User: The target is single-stranded DNA-binding protein from Bacillota.

Target sequence: MENNHVELKGTLTRNIEVSKSQKGNSFTKFTLKCLRDDQGTRFDYVGCIAFSEIAEELEKVGTSNTKFKIIGNLQTSSYKKDDQKIYSMNVVVESFELSNE

Starting antibody Fv, numbered sequentially along each chain: VH: QVQLVQSGAEVKKPGASVKVSCKAFGYTLTDHLLHWVRQAPGQGLEWVGWILPSLGSTKYAQKFQGRVTMTRDTSISTAYMELSRLRSDDTAVYYCARLRRGYGYSYFDVWGQGTMVTVSS VL: DIQMTQSPSSVSASVGDRVTIACRASQDISDALNWYQQRPGKAPQLLIYAADNLGSGVPSRFSGSGSGTDFTLTINSLQPEDFATYYCQQDSEFPLTFGGGTKLEIK

Co-folded model of the target and the binder:
């Protein structure tokens, strides 16, 4: 129904670390290692970002090798480098839960 | 299509408890944070707390600590807010509201219709 | 806690007028400011998020501006359906807090 909805299952590659922005807002950027095929031999490394209470909840449980189900939406952000606009894309986390394989 | 439908109005005496329900339609309850916000008659909006329905994790505003409990039953797509030891200044319309989150922002994009809770002796 | 102060508390205006409502935060909240409209007897509805972004389906006569501590909601060419109370809400930190509201009355 909604036009931007992502559901992923994957494994953390590092511990969740929450940072504070210059304005004091909590956030965390992390990579979710997602299985691409049934054989367990290929993976996608998906960039994710969480803010505020979601970031803090992730930090409580998110250590390397923790498996999550992540619900979110895809958003781009941009910055300038050498007078060029560079785009990146991340899953913005709206909800998560611990997952078993 | 997306809706939050709340339980009906309640009249309670001081010292009692009330439990308000909020049923999600048109989306999966566990996909978003759910917040509770109240509005006393003729007054502004006051945040009560949130629940992360996937985990059951909660956070409450300081003034409600010890008196409010937020829960959910994902099998029937329903969240609950229970407020105990009611007093007359708890008289308000209580709303559940879904949080939508994007890069660097969030807002309440879907609100329940509200539940009037009246506390009187 | 971040205090949100709205002004004016009420305003009367005619259809077709331009109305401006102010919201001030007690500390820098960058652009973390939402505006909601509440019609009598109804739940609030999103108008503006992140200071100046229109919510889905919101008429273009609504606009938001501001950053830091001072924010403004503007309604161009006021319509009869704009009779409502308007709330700002900071989205910067916990607990989330709302302004006291501005009641817009149509003459």
């Amino acid at each position: 129904m909604e036009n931007n909805h992502v559901e992923l299952k994957g494994t953390l590659t590092r511990n969740i670390e929450v940072s504070k922005s210059q304005k004091g807002n909590s956030f965390t950027k992390f990579t979710l290692k997602c299985l691409r095929d049934d054989q367990g031999t290929r993976f996608d490394y998906v960039g994710c970002i969480a803010f505020s209470e979601i970031a803090e909840e992730l930090e409580k449980v998110g250590t390397s090798n923790t498996k999550f189900k992540i619900i979110g939406n895809l958003q781009t952000s941009s910055y300038k480098k050498d007078d060029q606009k560079i785009y990146s894309m991340n899953v913005v986390v709206e909800s998560f839960e611990l997952s078993n394989e | 299509q997306v809706q939050l439908v709340q339980s009906g109005a309640e009249v309670k005496k001081p010292g009692a408890s009330v439990k308000v329900s909020c049923k999600a339609f048109g989306y999966t309850l566990t996909d978003h944070l759910l917040h509770w916000v109240r509005q006393a008659p003729g007054q502004g909006l006051e945040w009560v707390g949130w629940i992360l329905p996937s985990l059951g994790s909660t956070k409450y505003a300081q003034k409600f600590q010890g008196r409010v409990t937020m829960t959910r039953d994902t099998s029937i797509s329903t969240a609950y807010m229970e407020l105990s030891r009611l007093r007359s200044d708890d008289t308000a319309v209580y709303y559940c509201a879904r949080l939508r989150r994007g890069y660097g922002y969030s807002y309440f994009d879907v609100w329940g219709q509200g539940t009037m809770v009246t506390v009187s002796s | 806690d971040i205090q949100m102060t709205q002004s004016p508390s009420s305003v009367s205006a005619s259809v077709g007028d331009r109305v401006t409502i102010a919201c001030r935060a007690s500390q820098d909240i960058s652009d973390a400011l939402n505006w909601y409209q509440q019609r009598p007897g109804k739940a609030p509805q999103l108008l503006i998020y992140a200071a100046d972004n229109l919510g889905s389906g919101v008429p273009s006569r609504f606009s938001g501006s501001g950053s830091g501590t001072d924010f403004t909601l503007t309604i161009n060419s006021l319509q009869p359906e704009d009779f409502a109370t308007y709330y700002c809400q900071q989205d910067s930190e916990f607990p989330l807090t709302f302004g006291g509201g501005t009641k817009l009355e149509i003459k």

Advisor: All structures and binding outcomes here are predictions, with no measurements behind them.

User: What happens on changing VL alanine 32 to leucine?

Advisor: VL Ala32, in CDR-L1, has no consistent contact with the target. The substitution is predicted to be tolerated, without benefit, so the starting design remains the baseline. Leucine only grazes target Asn25, probably too lightly to matter. Elsewhere, VH Arg101 meets target Ile54 and VH Tyr103 hydrogen-bonds to target Asn90.

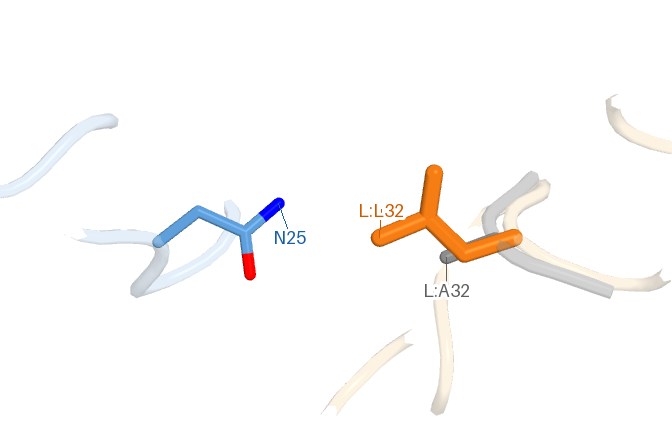
VL alanine 32 to leucine near target Asn25, with the old side chain gray, the new one orange and the target blue. Dashes in these pictures mark polar contacts in a single prediction; the text goes by what most predictions agree on, which may be fewer bonds.

User: What about VH aspartate 31 to proline together with VH arginine 100 to serine?

Advisor: Asp31 in CDR-H1 rests against target Ile71, while Arg100 in CDR-H3 forms salt bridges with target Glu2 and Glu94. This variant ranks far worse and is dropped. It has no reliably modelled complex. Lost charge pairing or a loop constrained by proline could be responsible, but the effects cannot be separated.

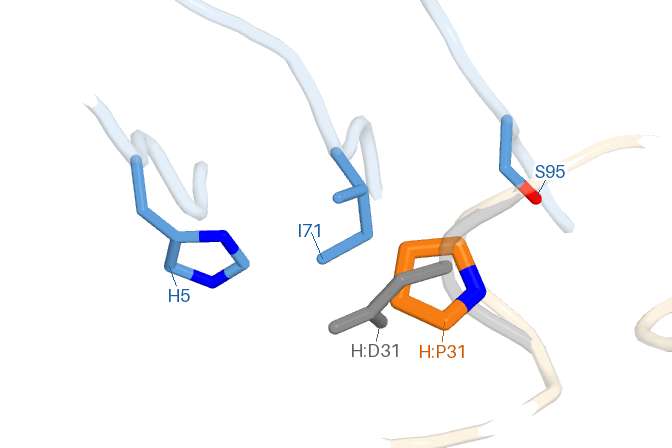
VH aspartate 31 to proline, overlaid on the baseline pose beside target His5, Ile71 and Ser95.

User: And VH arginine 101 to asparagine?

Advisor: This CDR-H3 arginine pairs with target Glu53, and its backbone hydrogen-bonds to target Asn73 and Glu94. Predicted affinity decreases sharply, so arginine stays. The variant's placement is uncertain, but a short, neutral asparagine plausibly lacks the reach and charge this acidic patch favors.

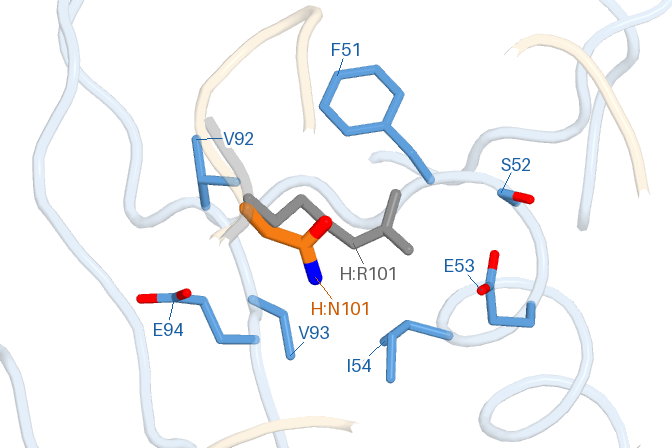
VH arginine 101 to asparagine, overlaid on the baseline pose near target Phe51, Glu53 and Glu94.

User: How does VH aspartate 31 to valine fare?

Advisor: The aspartate leans on target Ile71. Valine is expected to hurt binding and is not kept. It touches both target His5 and Ile71, and VH Arg101 reaches target Phe51, so the contacts do not explain the decline. The position may prefer a polar side chain.

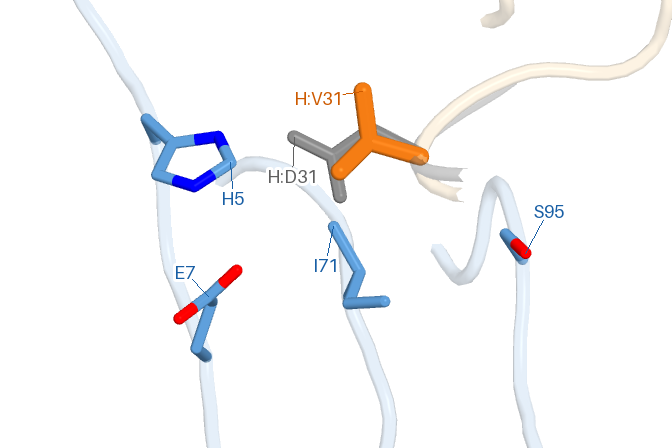
VH aspartate 31 to valine, with target His5, Glu7, Ile71 and Ser95.

User: What does VH leucine 55 to isoleucine do?

Advisor: Leu55, in CDR-H2, lies against target strand residues Phe96 and Glu97. The substitution is predicted to improve binding and enters the baseline. Isoleucine keeps the same partners, while VH Leu52 gains contact with target Phe96, VH Arg101 with target Phe51, and VH Tyr103 with target Asn90. Branching nearer the backbone may seat the loop better.

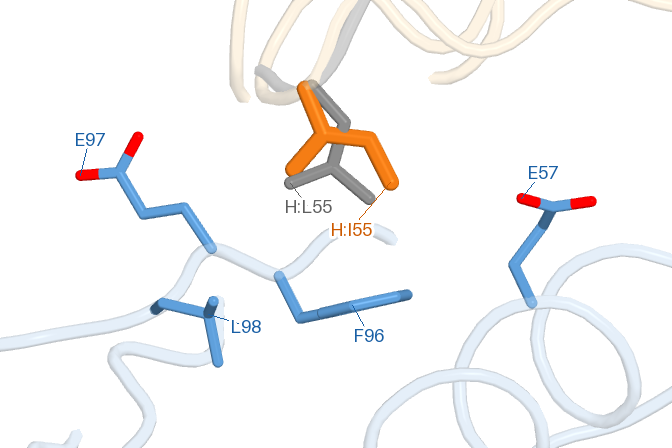
VH leucine 55 to isoleucine, with target Glu57, Phe96, Glu97 and Leu98.

User: On that baseline, what about VL alanine 32 to leucine?

Advisor: The alanine still has no lasting target partner. Predicted affinity is about unchanged, and the baseline stands. Leucine brushes target Lys23 and Asn25, apparently burying too little surface to help. The contacts of VH Arg101 with target Phe51 and VH Tyr103 with target Asn90 disappear without evident cost.

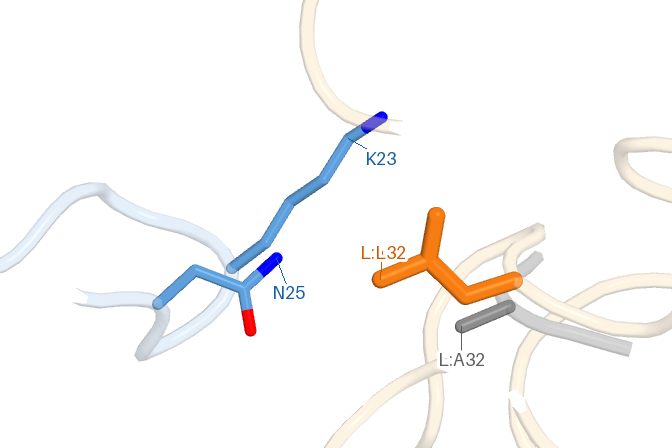
VL alanine 32 to leucine beside target Lys23 and Asn25.

User: Suppose VH leucine 52 to valine is combined with VH arginine 101 to lysine?

Advisor: Leu52, in CDR-H2, nestles against target Ile54, Ser95 and Phe96. VH Arg101 touches target Phe51, pairs with Glu53 and bonds through its backbone to Glu94. The combination is predicted to be severely damaging and is discarded. Valine loses regular contact with the target, whereas lysine retains the salt bridge and backbone bonding. That points toward the shortened side chain at VH 52, although neither substitution is isolated.

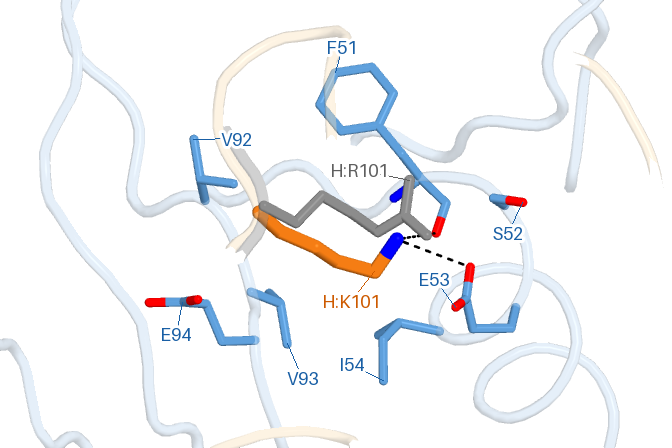
VH arginine 101 to lysine, with target Phe51, Glu53, Ile54 and Glu94.

User: And VH leucine 33 to valine?

Advisor: Leu33, in CDR-H1, sits against Glu53 and Ile54 of a target helix. The variant ranks about level, leaving the baseline as it is. Valine only skims those residues and target Glu94, and VH Tyr103 loses its bond to target Asn90. Leucine's packing here therefore seems to contribute little.

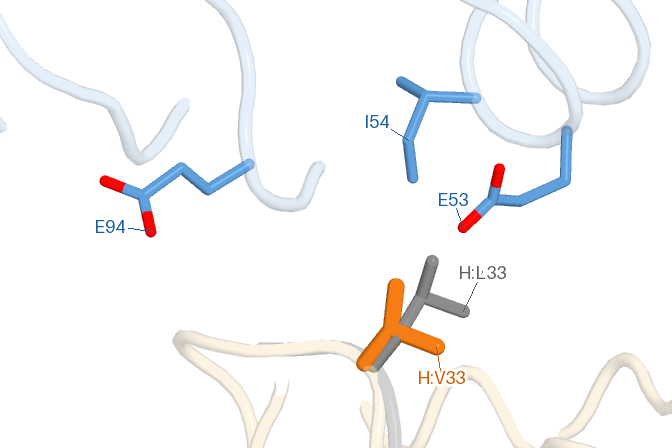
VH leucine 33 to valine, facing target Glu53, Ile54 and Glu94.

User: What follows from VH tyrosine 103 to alanine?

Advisor: This CDR-H3 tyrosine spreads across target Ile49, Phe51, Gln75, Thr76, Ser77 and Val92, hydrogen-bonding to target Asn90 and, through its backbone, Gln75. Alanine is predicted to impair binding greatly, so tyrosine stays. No dependable binding geometry emerges. Removing the ring probably uncovers a largely hydrophobic patch that a methyl group cannot span.

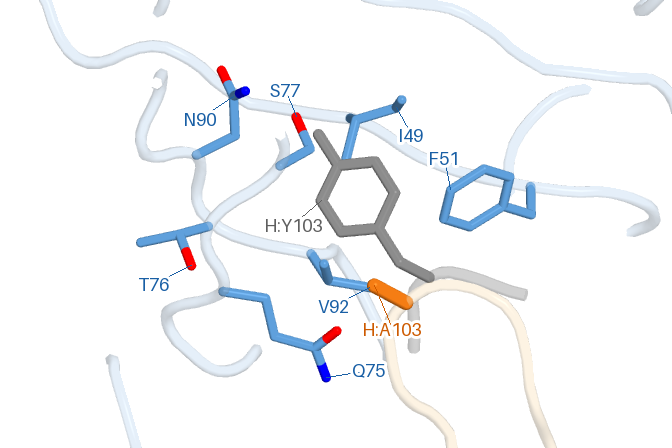
VH tyrosine 103 to alanine, overlaid on the baseline pose near target Ile49, Phe51, Gln75 and Val92.

User: What about VH leucine 33 to phenylalanine?

Advisor: The leucine contacts target Glu53 and Ile54. Predicted affinity increases, and VH Phe33 joins Ile55 in the baseline. The ring meets the same residues, but its neighbors adjust. VH Arg101 trades packing against target Phe51 for a hydrogen bond to that residue's backbone, and settles against target Ile54 and Glu94. VH Leu52 releases target Ile54, and VH Tyr103 releases target Asn90. A broad ring may fill space that neither leucine nor valine fills well.

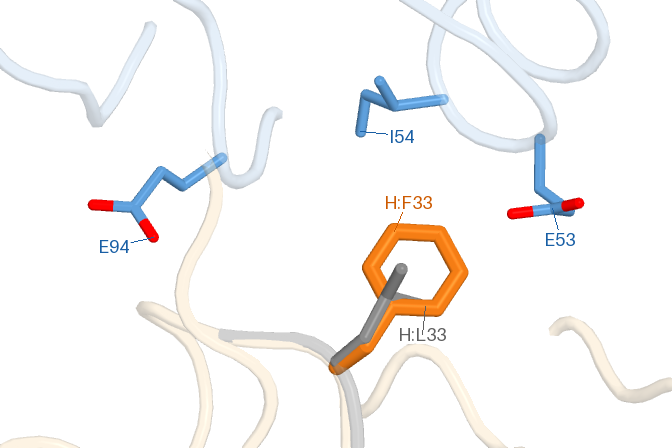
VH leucine 33 to phenylalanine, facing target Glu53, Ile54 and Glu94.

User: How about VH serine 54 to asparagine?

Advisor: Ser54, in CDR-H2, hydrogen-bonds to target Ser95 and the backbone of target Phe96. The variant ranks worse and is set aside. Asparagine preserves those bonds and adds packing against target Phe96 and Glu97, so the contacts offer no clear cause. Perhaps the larger group fits this close approach only with strain.

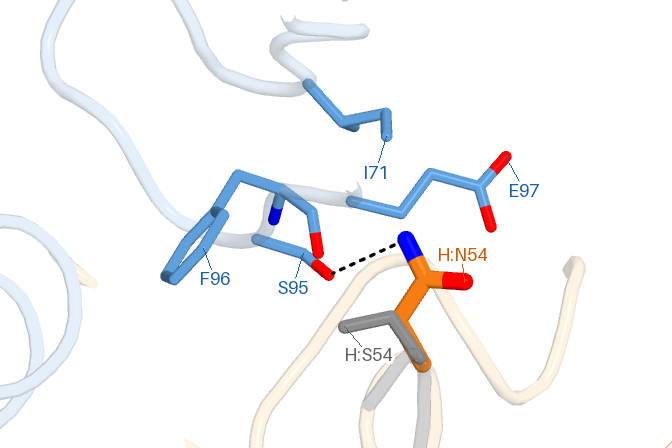
VH serine 54 to asparagine, with target Ile71, Ser95, Phe96 and Glu97.

User: What of VL alanine 32 to leucine plus VL phenylalanine 94 to arginine?

Advisor: VL Ala32 lacks a stable contact, and Phe94, in CDR-L3, lies against target Glu53. The pair is predicted to be advantageous, and both are carried forward. Arginine forms a salt bridge with target Glu53, while leucine just grazes target Asn25. VH His32 also gains packing against target Glu94, and VH Tyr103 leaves target Ser77. Since the leucine alone makes little difference on earlier baselines, the new charge pair is the likelier cause.

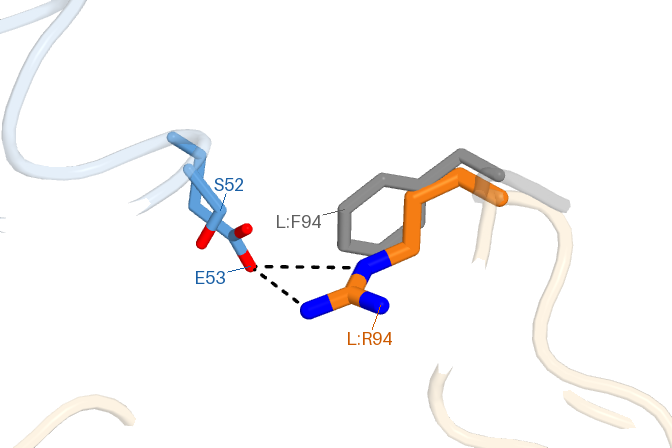
VL phenylalanine 94 to arginine beside target Ser52 and Glu53.

User: And VH glycine 104 to serine?

Advisor: Gly104, in CDR-H3, scarcely reaches target Phe51. Serine is predicted to be tolerated but is not adopted. It makes fuller contact with that ring, though a small polar group presumably gains little from an aromatic surface.

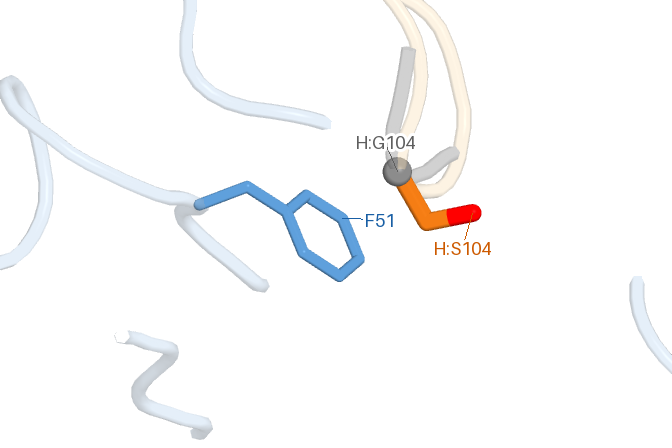
VH glycine 104 to serine beside target Phe51.

User: How does VH aspartate 31 to asparagine compare?

Advisor: The aspartate still rests on target Ile71. Predicted affinity holds roughly steady, and the baseline is unchanged. Asparagine keeps that contact, and VH Tyr103 regains target Ser77. The negative charge at VH 31 appears dispensable when shape and polarity are preserved.

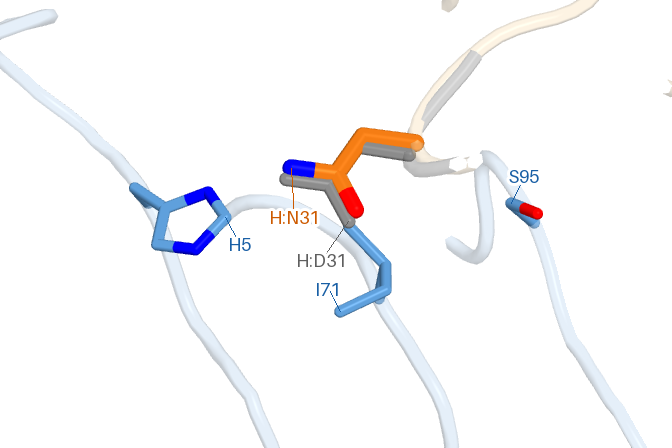
VH aspartate 31 to asparagine, with target His5, Ile71 and Ser95.

User: What about VH threonine 30 to alanine with VH arginine 101 to lysine?

Advisor: Thr30, in CDR-H1, bonds through its backbone to target Ser95. VH Arg101 pairs with target Glu53, lies against Ile54 and Glu94, and hydrogen-bonds to Phe51, Ser52, Asn73 and Glu94. The variant ranks about the same and is not carried forward.

Alanine keeps the backbone bond. Lysine loses the bonds to target Phe51 and Ser52 but retains the salt bridge, the Ile54 contact and its own backbone bonds. Positive charge with sufficient reach may be the main need at VH 101. This adds suspicion to VH Val52 in the earlier lysine variant, although the baselines differ.

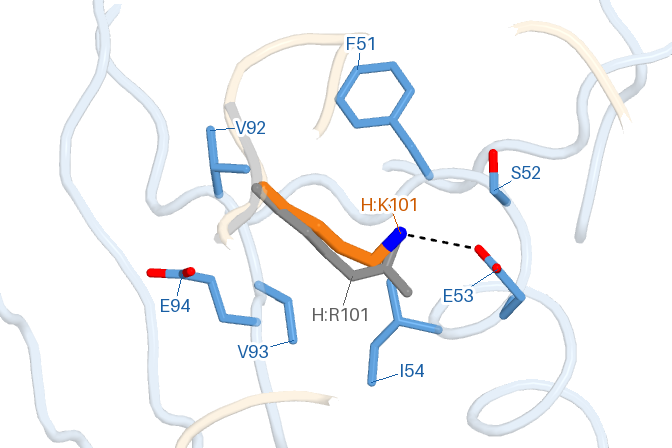
VH arginine 101 to lysine, with target Phe51, Ser52, Glu53, Ile54 and Glu94.

User: What does VL arginine 94 to histidine do?

Advisor: The arginine makes a salt bridge with target Glu53. Predicted affinity decreases, so arginine is retained. Histidine touches and hydrogen-bonds to the glutamate but, being mostly neutral, probably cannot replace the charge attraction. That also fits the lower ranking with phenylalanine here. Meanwhile, VH His32 loses packing against target Glu94, and VH Tyr103 gains it against target Gln75 and Ser77.

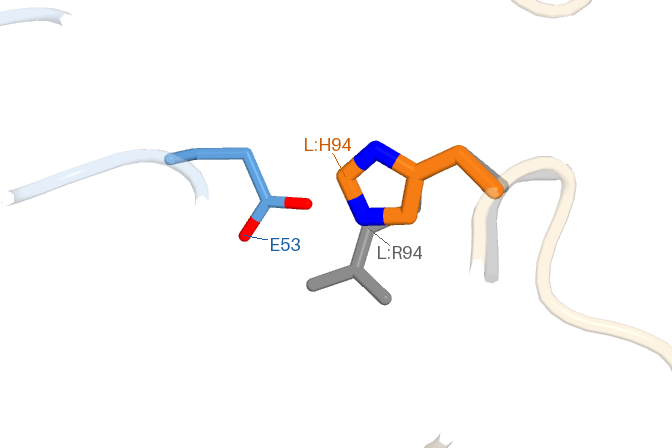
VL arginine 94 to histidine beside target Glu53.

User: And VH threonine 30 to glutamate?

Advisor: The threonine engages target Ser95 through its backbone. The substitution is predicted to be neutral, and the baseline stays. The bond persists, and VH Tyr103 picks up target Ser77. As with alanine, the side chain seems to matter little because the main chain makes the contact.

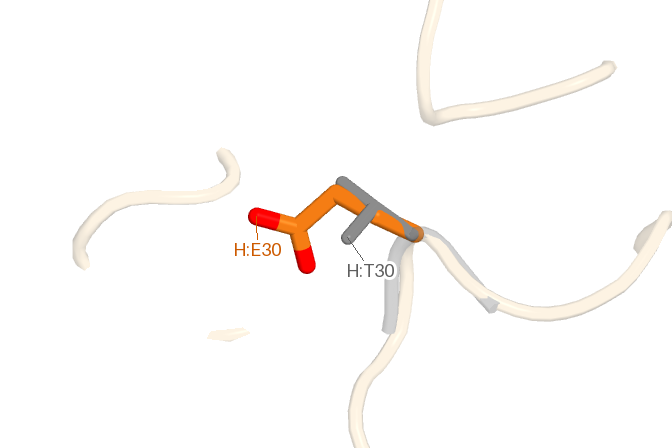
VH threonine 30 to glutamate, with no target residue near enough to be drawn.

User: How does VH aspartate 31 to glutamate fare?

Advisor: The aspartate's partner is target Ile71. The variant ranks alongside the baseline and does not replace it. Glutamate touches the same residue, and VH Tyr103 again meets target Ser77. With aspartate, asparagine and glutamate comparable and valine worse, polarity or the absence of beta branching may matter more than charge or length.

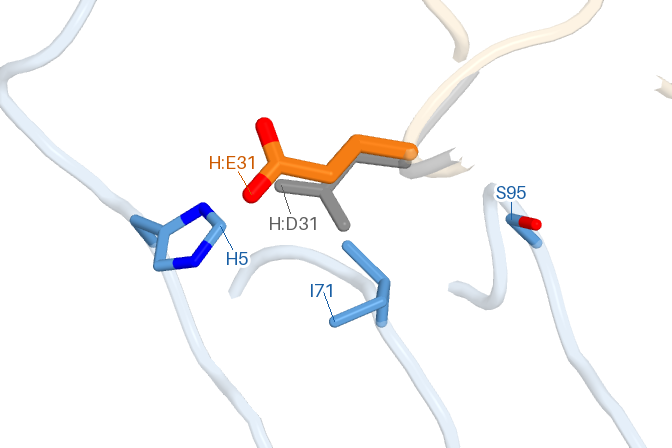
VH aspartate 31 to glutamate, with target His5, Ile71 and Ser95.

User: Which design ranks best overall?

Advisor: It combines VH leucine 33 to phenylalanine, VH leucine 55 to isoleucine, VL alanine 32 to leucine and VL phenylalanine 94 to arginine. It ranks far better than the start, and its interface is predicted with confidence.

Its sequence is: VH: QVQLVQSGAEVKKPGASVKVSCKAFGYTLTDHFLHWVRQAPGQGLEWVGWILPSIGSTKYAQKFQGRVTMTRDTSISTAYMELSRLRSDDTAVYYCARLRRGYGYSYFDVWGQGTMVTVSS VL: DIQMTQSPSSVSASVGDRVTIACRASQDISDLLNWYQQRPGKAPQLLIYAADNLGSGVPSRFSGSGSGTDFTLTINSLQPEDFATYYCQQDSERPLTFGGGTKLEIK

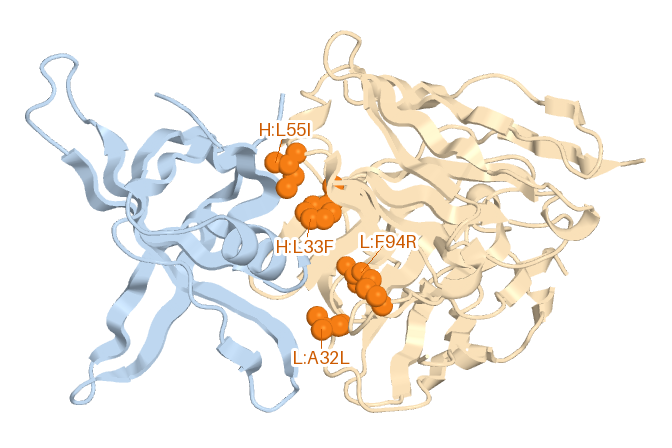
The whole final complex, with the target pale blue, the binder pale orange and side chains that differ from the start as orange spheres.

User: What does this target want from a binder?

Advisor: The predictions favor long, positive side chains facing its glutamates. VH Arg101 and VL Arg94 pair with target Glu53, VH Arg98 with target Glu2, and VH Arg100 with target Glu2 and Glu94. They also favor aromatic rings, with VH Tyr103 over target Ile49, Phe51 and Val92, and VH Phe33 against the helix at target Glu53 and Ile54. Along the target strand from Ser95 to Glu97, the preferred arrangement is a small hydrogen-bonding serine at VH 54 between hydrophobic VH Leu52 and Ile55.

VH 30, VH 104 and VL 32 look permissive for the residues tried, and VH 31 accepts several polar ones. The predictions argue against neutral residues at VH 101 or VL 94, removing the ring at VH 103, asparagine at VH 54 and valine at VH 31. Valine at VH 52, proline at VH 31 and serine at VH 100 are also suspect, though each appears only alongside another substitution.